Interviewer: The target is WavS: MFEKVDSEYYAKNDDLKDLLKHSEGLYSHSRFREPWFTTKQKDRFYTKWLENAVLGLFDDCCLLIKISNKIAGFITLKLHLNSVSIGLIGVFSPFQGIGLGSQLLKLAESYALENGKYEVTVATQLANSAALKLYSSNNYLISNTAYWFYKQV

The starting minibinder is: SMTFDQAYERIKQLLAMAEQLKANGQDPSAVLGPDISLEEYIMLAEFSLNFLDEDDEDMSDEEKEQMARGFASMFEHLAPGFN

Predicted complex (target, then binder):
């Protein structure tokens, strides 16, 4: 049942230009907003997070789904002692509504098992109903009142 | 208003307090507001410091200082019990 994440799913430096170009505007439910940050500062923060994940400089990796050689979605992952945490996840507009969010979560679960971790965690805000639906429909459980979800894998 | 160094040090201080709660297995509900978990708080604080540590040729010192203040203020807001 355990499957290794194929190397083709891993984002590479050559993917950065297209990935960053299409990720703008995906973070409508963000803590990084007024009054603390402008929209430009928010976008810069997420751009750097995503870039660092591809380079392994903070999050350990970024995994991609491509359709017809175009990046359709991405997920960033960080290893912890007992778990893997999801940093960023997104499905680009032309490819929404066809189950790619769930496929990205399955990749994260395979990554966790490959690295000997049996829990995947993610945070989201209650206002983000699409993310809440995604995680709940993939059997993630609410672990506390602060919107921290988990799945035993 | 805070300087870059003051804001940066405040973020480190808040992160250390959060990490201590986690290490001790303490219930964070007395410190954190209802909108954030301890794990998310630590993750965001860690990334914020990483963000501020990196050279960014497209960001002026004034912009970095403004972002550092934003982070410190946001993390204080999210954890009112650390005051």
């Amino acid at each position: 049942m355990f499957e290794k994440v194929d190397s083709e799913y891993y984002a590479k430096n050559d993917d950065l230009k297209d990935l960053l170009k299409h990720s703008e505007g995906l973070y409508s439910h963000s803590r990084f907003r007024e009054p603390w940050f402008t929209t430009k500062q928010k976008d810069r923060f997420y751009t750097k997070w995503l870039e660092n994940a591809v380079l392994g400089l903070f999050d350990d990796c970024c995994l991609l789904i491509k359709i017809s050689n175009k990046i359709a979605g991405f997920i960033t992952l960080k290893l912890h002692l007992n778990s893997v945490s999801i940093g960023l996840i997104g499905v680009f507009s032309p490819f929404q509504g066809i189950g790619l969010g769930s496929q990205l979560l399955k990749l994260a679960e395979s990554y966790a098992l490959e690295n000997g971790k049996y829990e995947v965690t993610v945070a989201t805000q209650l206002a983000n109903s699409a993310a809440l639906k995604l995680y709940s429909s993939n059997n993630y459980l609410i672990s506390n009142t602060a919107y921290w979800f988990y799945k035993q894998v | 208003s805070m300087t870059f160094d003051q804001a940066y040090e405040r973020i480190k201080q808040l992160l250390a307090m959060a990490e201590q709660l986690k290490a001790n297995g303490q219930d964070p509900s007395a410190v954190l507001g209802p909108d954030i978990s301890l794990e998310e708080y630590i993750m965001l604080a860690e990334f914020s410091l990483n963000f501020l540590d990196e050279d960014d040729e497209d960001m002026s010192d004034e912009e970095k200082e403004q972002m550092a203040r934003g982070f410190a203020s946001m993390f204080e807001h999210l954890a009112p019990g650390f005051n």

Designer: Every structure and outcome discussed here is a computed prediction, with no measurement behind it.

Interviewer: What happens with P34Y and N50S in the binder?

Designer: The ranking holds level, so neither is kept. Loop residue 34 goes from grazing the target to having no steady contact. In helix 2, serine still touches target F58 but loses the hydrogen bond to N52, which seems dispensable.

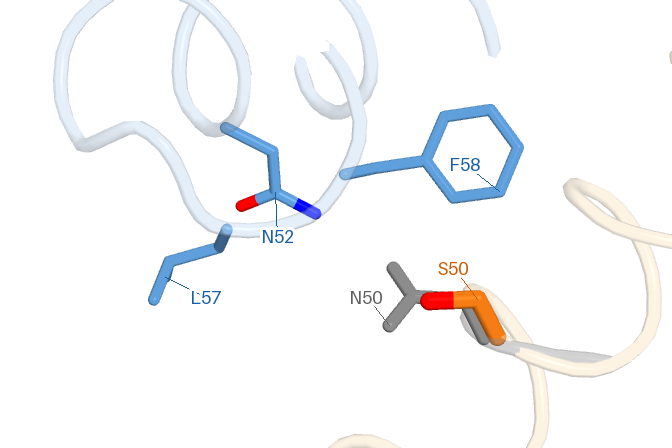
N50S with target N52, L57 and F58, showing the old side chain in gray, the new in orange and target residues in blue. Each close-up shows one of several predicted models, with close polar atoms joined by dashes; the text follows the consensus of the predictions, so the two can differ.

Interviewer: And Q13E, in helix 1?

Designer: It ranks about the same and is set aside. Neither side chain has steady contact with WavS, so the added charge has no evident partner there.

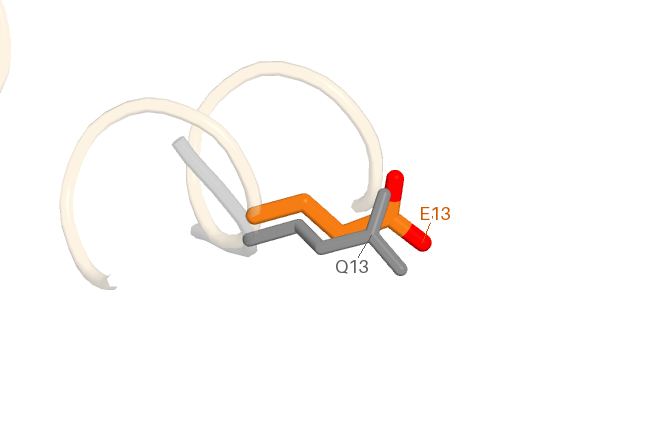
Q13E, with no target residue near enough to draw.

Interviewer: How about M59E with Q66H?

Designer: That is a predicted loss. Loop residue 59 trades packing against target R44 for a salt bridge, and H66 in helix 3 hydrogen-bonds to target Q41. Binder E40, meanwhile, stops packing against target R31. New polar bonds may not repay lost packing.

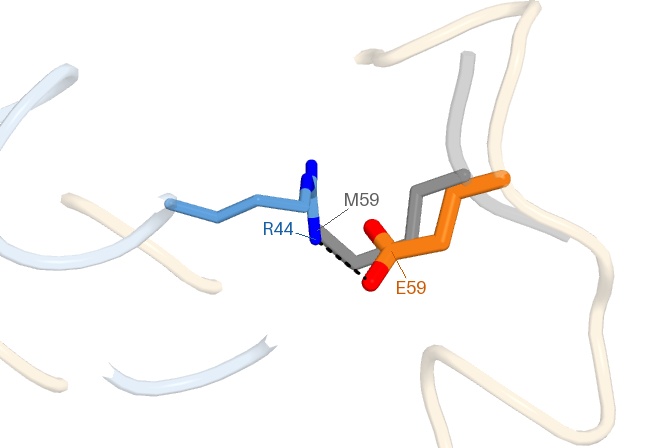
M59E beside target R44.

Interviewer: What does S73W do?

Designer: It ranks worse. The helix 3 serine hydrogen-bonds to target W36, whereas tryptophan only brushes it. The large ring probably fits this spot poorly.

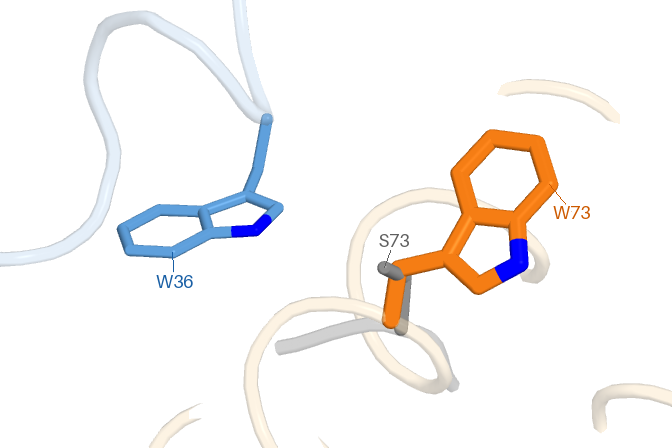
S73W beside target W36.

Interviewer: Next, E46D and E54S?

Designer: There is no clear difference, and the parent sequence stays. The shorter D46 in helix 2 still reaches target F58. Loop residue 54 gives up its salt bridge to target K48 and hydrogen bond to N52, apparently at little cost.

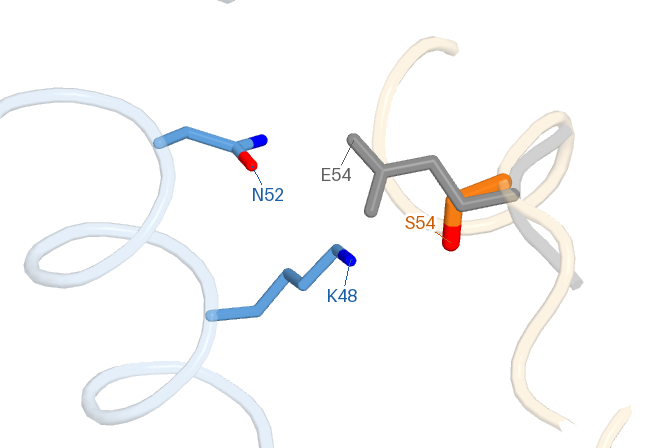
E54S with target K48 and N52.

Interviewer: What about E40D and F51I, both in helix 2?

Designer: They bring a large predicted loss. In the parent sequence, E40 forms a salt bridge with target R31, and F51 lies against target R44, F45 and K48. The variant cannot be placed reliably on WavS. A shorter acid or a missing ring could each be responsible.

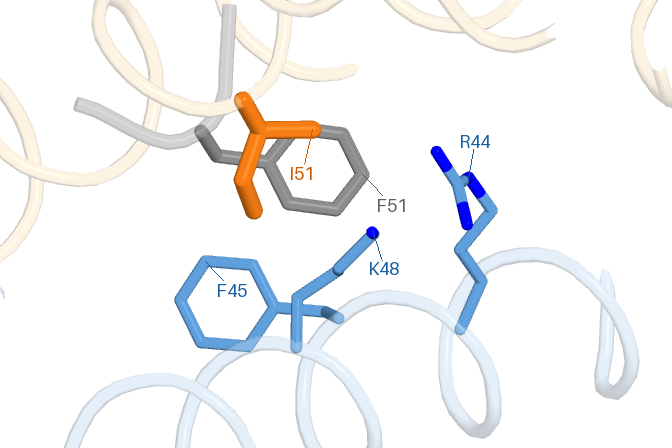
F51I with target R44, F45 and K48.

Interviewer: And E54Q alone?

Designer: The ranking is essentially unmoved, so it is not adopted. Glutamine keeps the hydrogen bond to target N52 but lacks the charge to pair with K48, again suggesting that this salt bridge is optional.

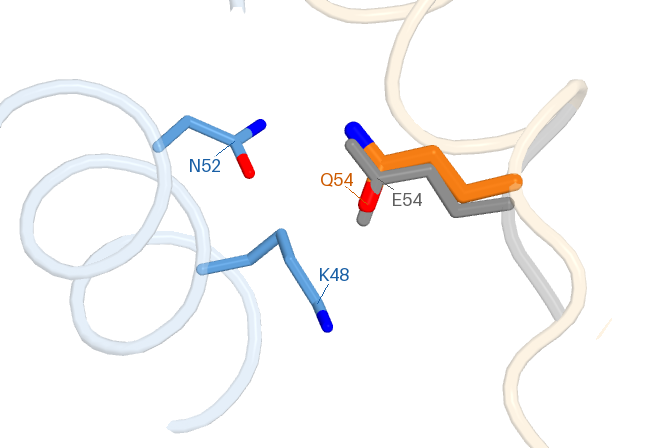
E54Q with target K48 and N52.

Interviewer: How do E39D and F71L fare?

Designer: The pair ranks worse. Residue 39 in helix 2 loses a faint contact with target N144. Leucine in helix 3 touches target F32, F37 and F45, as phenylalanine does, though binder F51 slips off target R44. These contacts leave the cause uncertain.

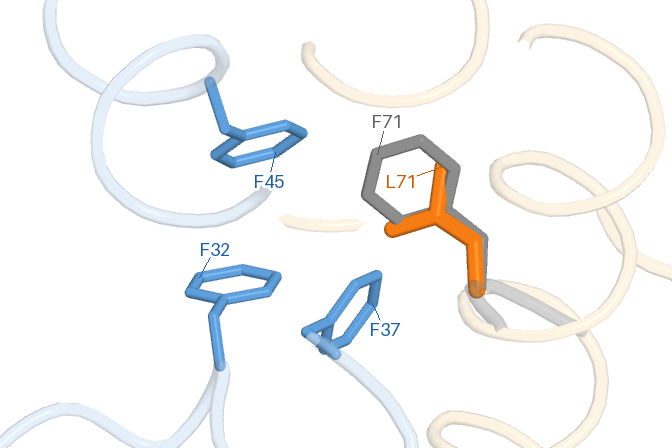
F71L with target F32, F37 and F45.

Interviewer: What of F47W with F71N?

Designer: That ranks far worse. The bulkier W47 in helix 2 loses target F58. N71 hydrogen-bonds to target W36 and Q41 but leaves F32 and F45. The binder shifts, and its I36 and E40 stop packing against target R31. Crowding, or a polar group among aromatic rings, could explain this.

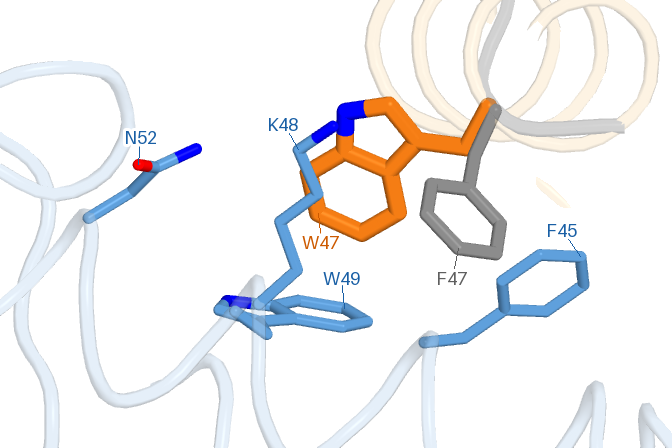
F47W with target F45, K48, W49 and N52, the old binder overlaid on the new pose.

Interviewer: And F71M with S73G?

Designer: This step is a predicted gain, and both changes enter the parent sequence. Methionine keeps target F37 and F45 while releasing F32, and glycine gives up the hydrogen bond to W36. Binder D35 picks up target Y147. A flexible hydrophobic chain may settle well among the rings, but neither change can be credited alone.

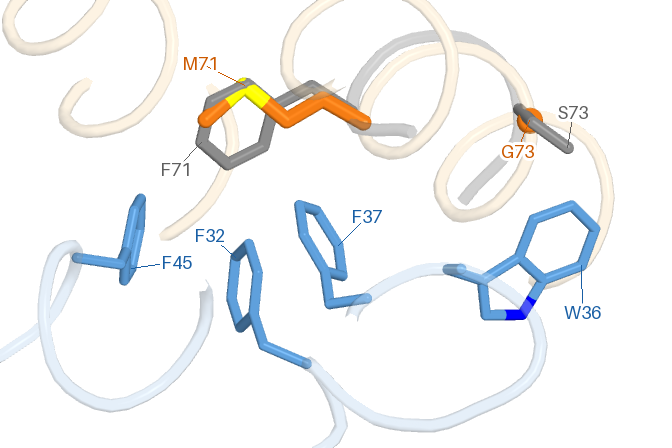
F71M and S73G with target F32, W36, F37 and F45.

Interviewer: What happens with S37Y and E39W?

Designer: The predicted loss is large. In the parent sequence, loop residue S37 skims target T145, Y147 and W148, and E39 rests against W148. With both rings added, no dependable binding arrangement emerges, perhaps because this edge lacks room.

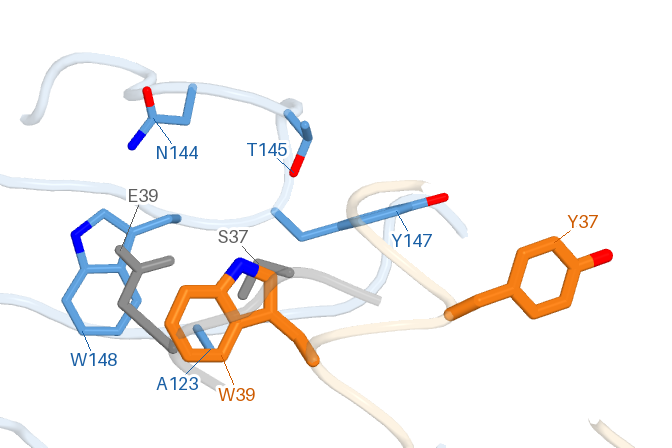
S37Y and E39W, overlaid on the earlier pose, with target A123, N144, T145, Y147 and W148.

Interviewer: What about M59L?

Designer: It ranks better and is carried forward. Leucine, like methionine, lies against target R44. Binder D56 and D58 now form salt bridges with that arginine, while D58 loses its backbone hydrogen bond to it. Leucine may help arrange the loop so its acids face the positive charge.

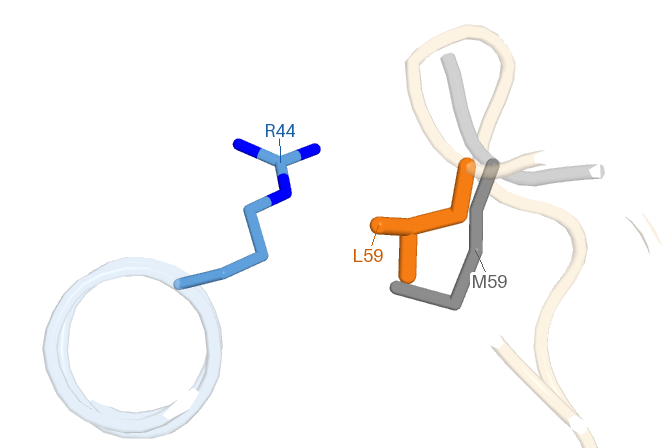
M59L beside target R44.

Interviewer: Next, M43K and F47I?

Designer: They leave the ranking level and are not kept. K43 in helix 2 still touches target W49 and adds a hydrogen bond to the backbone of I86. Isoleucine retains target F45, W49 and F58 but loses K48, so an aromatic ring at 47 appears unnecessary.

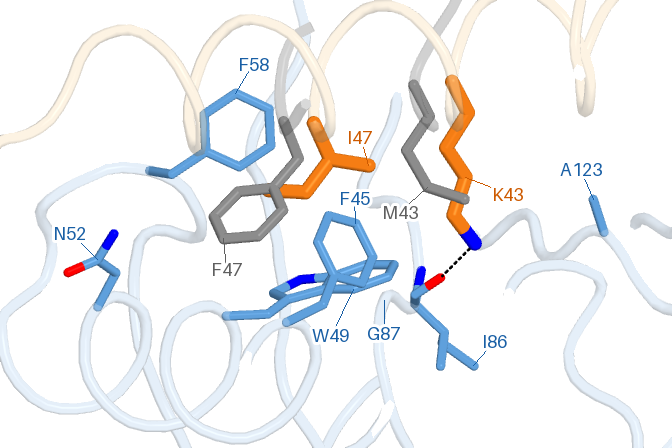
F47I and M43K with target F45, W49, N52, F58, I86, G87 and A123.

Interviewer: And F51Q?

Designer: It ranks far worse. Glutamine keeps target K48 but loses R44 and F45. Binder D58 also loses its salt bridge to R44, and binder M67 leaves target F37 and Q41. The broad nonpolar ring seems to anchor this whole region.

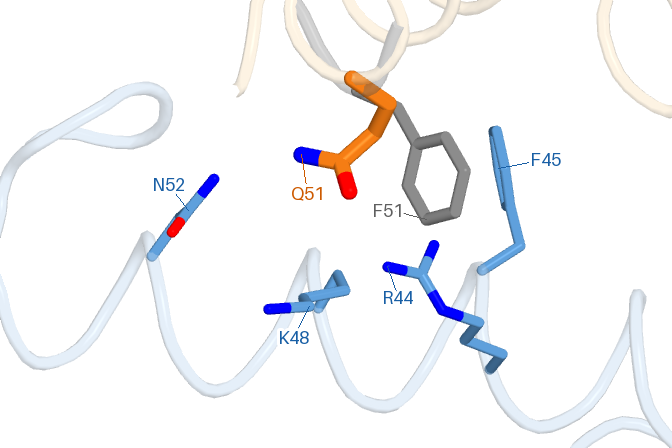
F51Q with target R44, F45, K48 and N52.

Interviewer: How do F47L and S48V do?

Designer: There is no real gain or loss, so the parent sequence stands. Leucine retains target F45, W49 and F58. Next door, valine packs against target F32 and F45, which serine only grazes. Binder M43 and L44 lose target W49, however, so the effects may cancel.

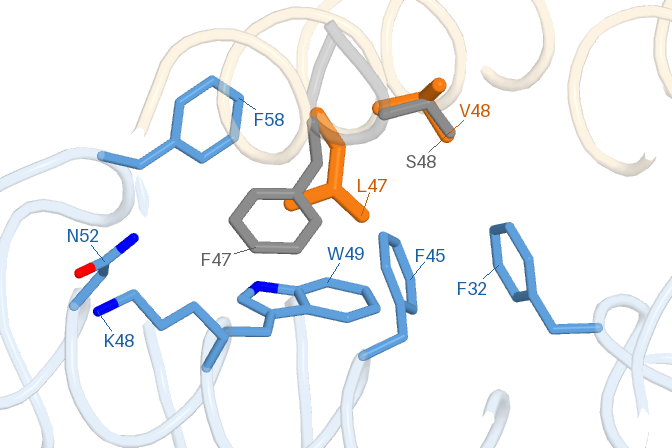
F47L and S48V with target F32, F45, K48, W49, N52 and F58.

Interviewer: What about D58N with L59Y?

Designer: The result is a predicted loss. Neutral N58 cannot form the salt bridge to target R44. Tyrosine still touches that arginine, but binder F51 and D56 let go of it. Binder E63 pairs with R44 instead, apparently without making up the difference.

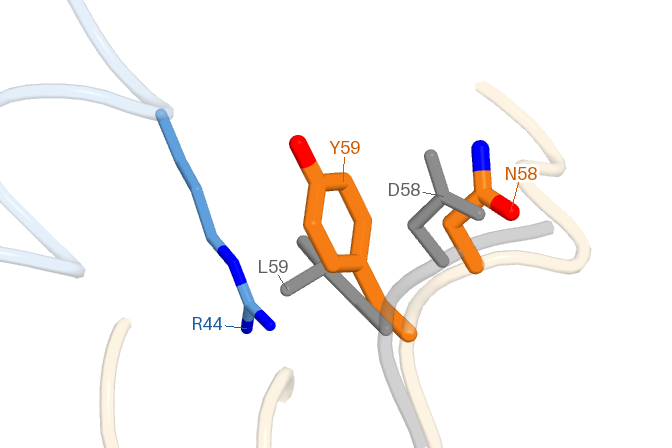
L59Y and D58N beside target R44.

Interviewer: And F47A with L78Y?

Designer: Together they rank better, and both join the parent sequence. Even alanine touches target F45, W49 and F58. In helix 3, L78 only brushes target R31, whereas tyrosine packs against R31 and W36 and hydrogen-bonds to R31 and R33. Its ring and hydroxyl plausibly suit this aromatic, arginine-rich loop.

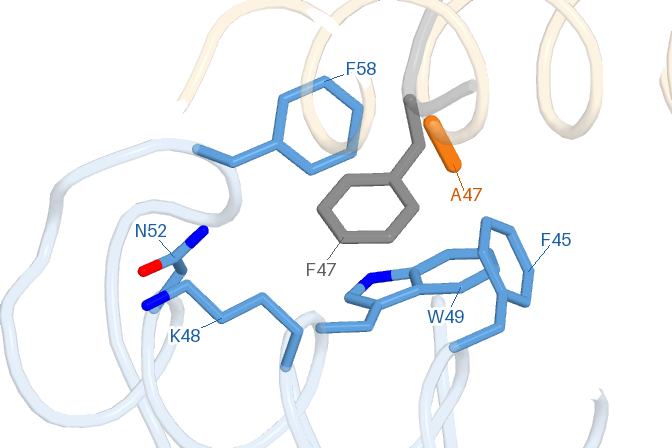
F47A with target F45, K48, W49, N52 and F58.

Interviewer: What happens with A47R and Y78L?

Designer: The ranking barely moves, and neither is kept. Arginine retains the same aromatic neighbors and adds a salt bridge to target D59. Leucine touches target R31 but loses W36 and the hydrogen bonds. One change may offset the other, so tyrosine's own contribution remains unsettled.

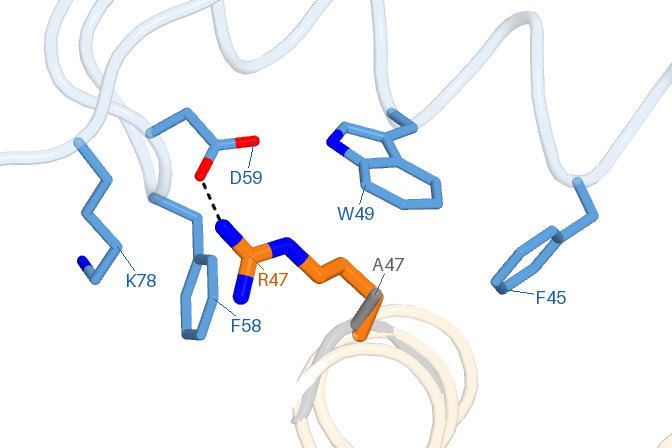
A47R with target F45, W49, F58, D59 and K78.

Interviewer: Which design comes out best?

Designer: The one carrying F47A, M59L, F71M, S73G and L78Y. It ranks far better than the start, with a confidently predicted interface.

Its sequence is: SMTFDQAYERIKQLLAMAEQLKANGQDPSAVLGPDISLEEYIMLAEASLNFLDEDDEDLSDEEKEQMARGMAGMFEHYAPGFN

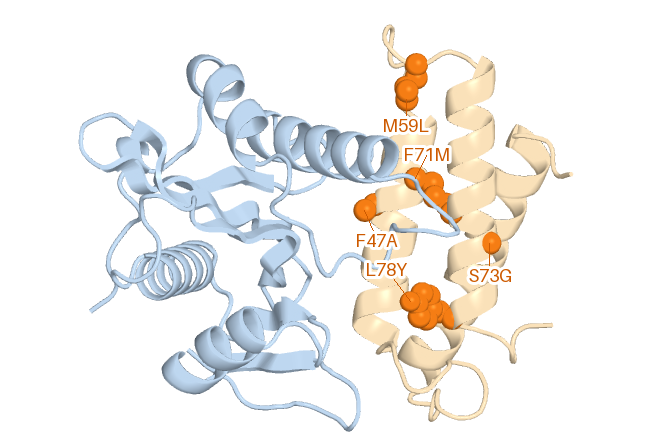
The final complex, with the target in pale blue, the binder in pale orange and changed side chains as orange spheres.

Interviewer: So what does WavS want from a binder?

Designer: The predictions favor nonpolar packing over its aromatic surface, supplied by binder M43, L44, F51, M67, M71 and M74. F51 has the clearest support, since replacing it alone with glutamine is very costly. Position 47 tolerates side chains from alanine to arginine, at least alongside other changes.

The target's arginines appear to want both packing and polar partners. Binder E40 and Y78 meet R31, while D56 and D58 pair with R44, helped by leucine at 59. The polar bonds from binder 50 and 54 matter little.

The predictions disfavor tryptophan at 73 and, less certainly because they come in paired changes, rings at 37 and 39, tryptophan at 47, asparagine at 71, a shorter acid at 40 and removing the charge at 58.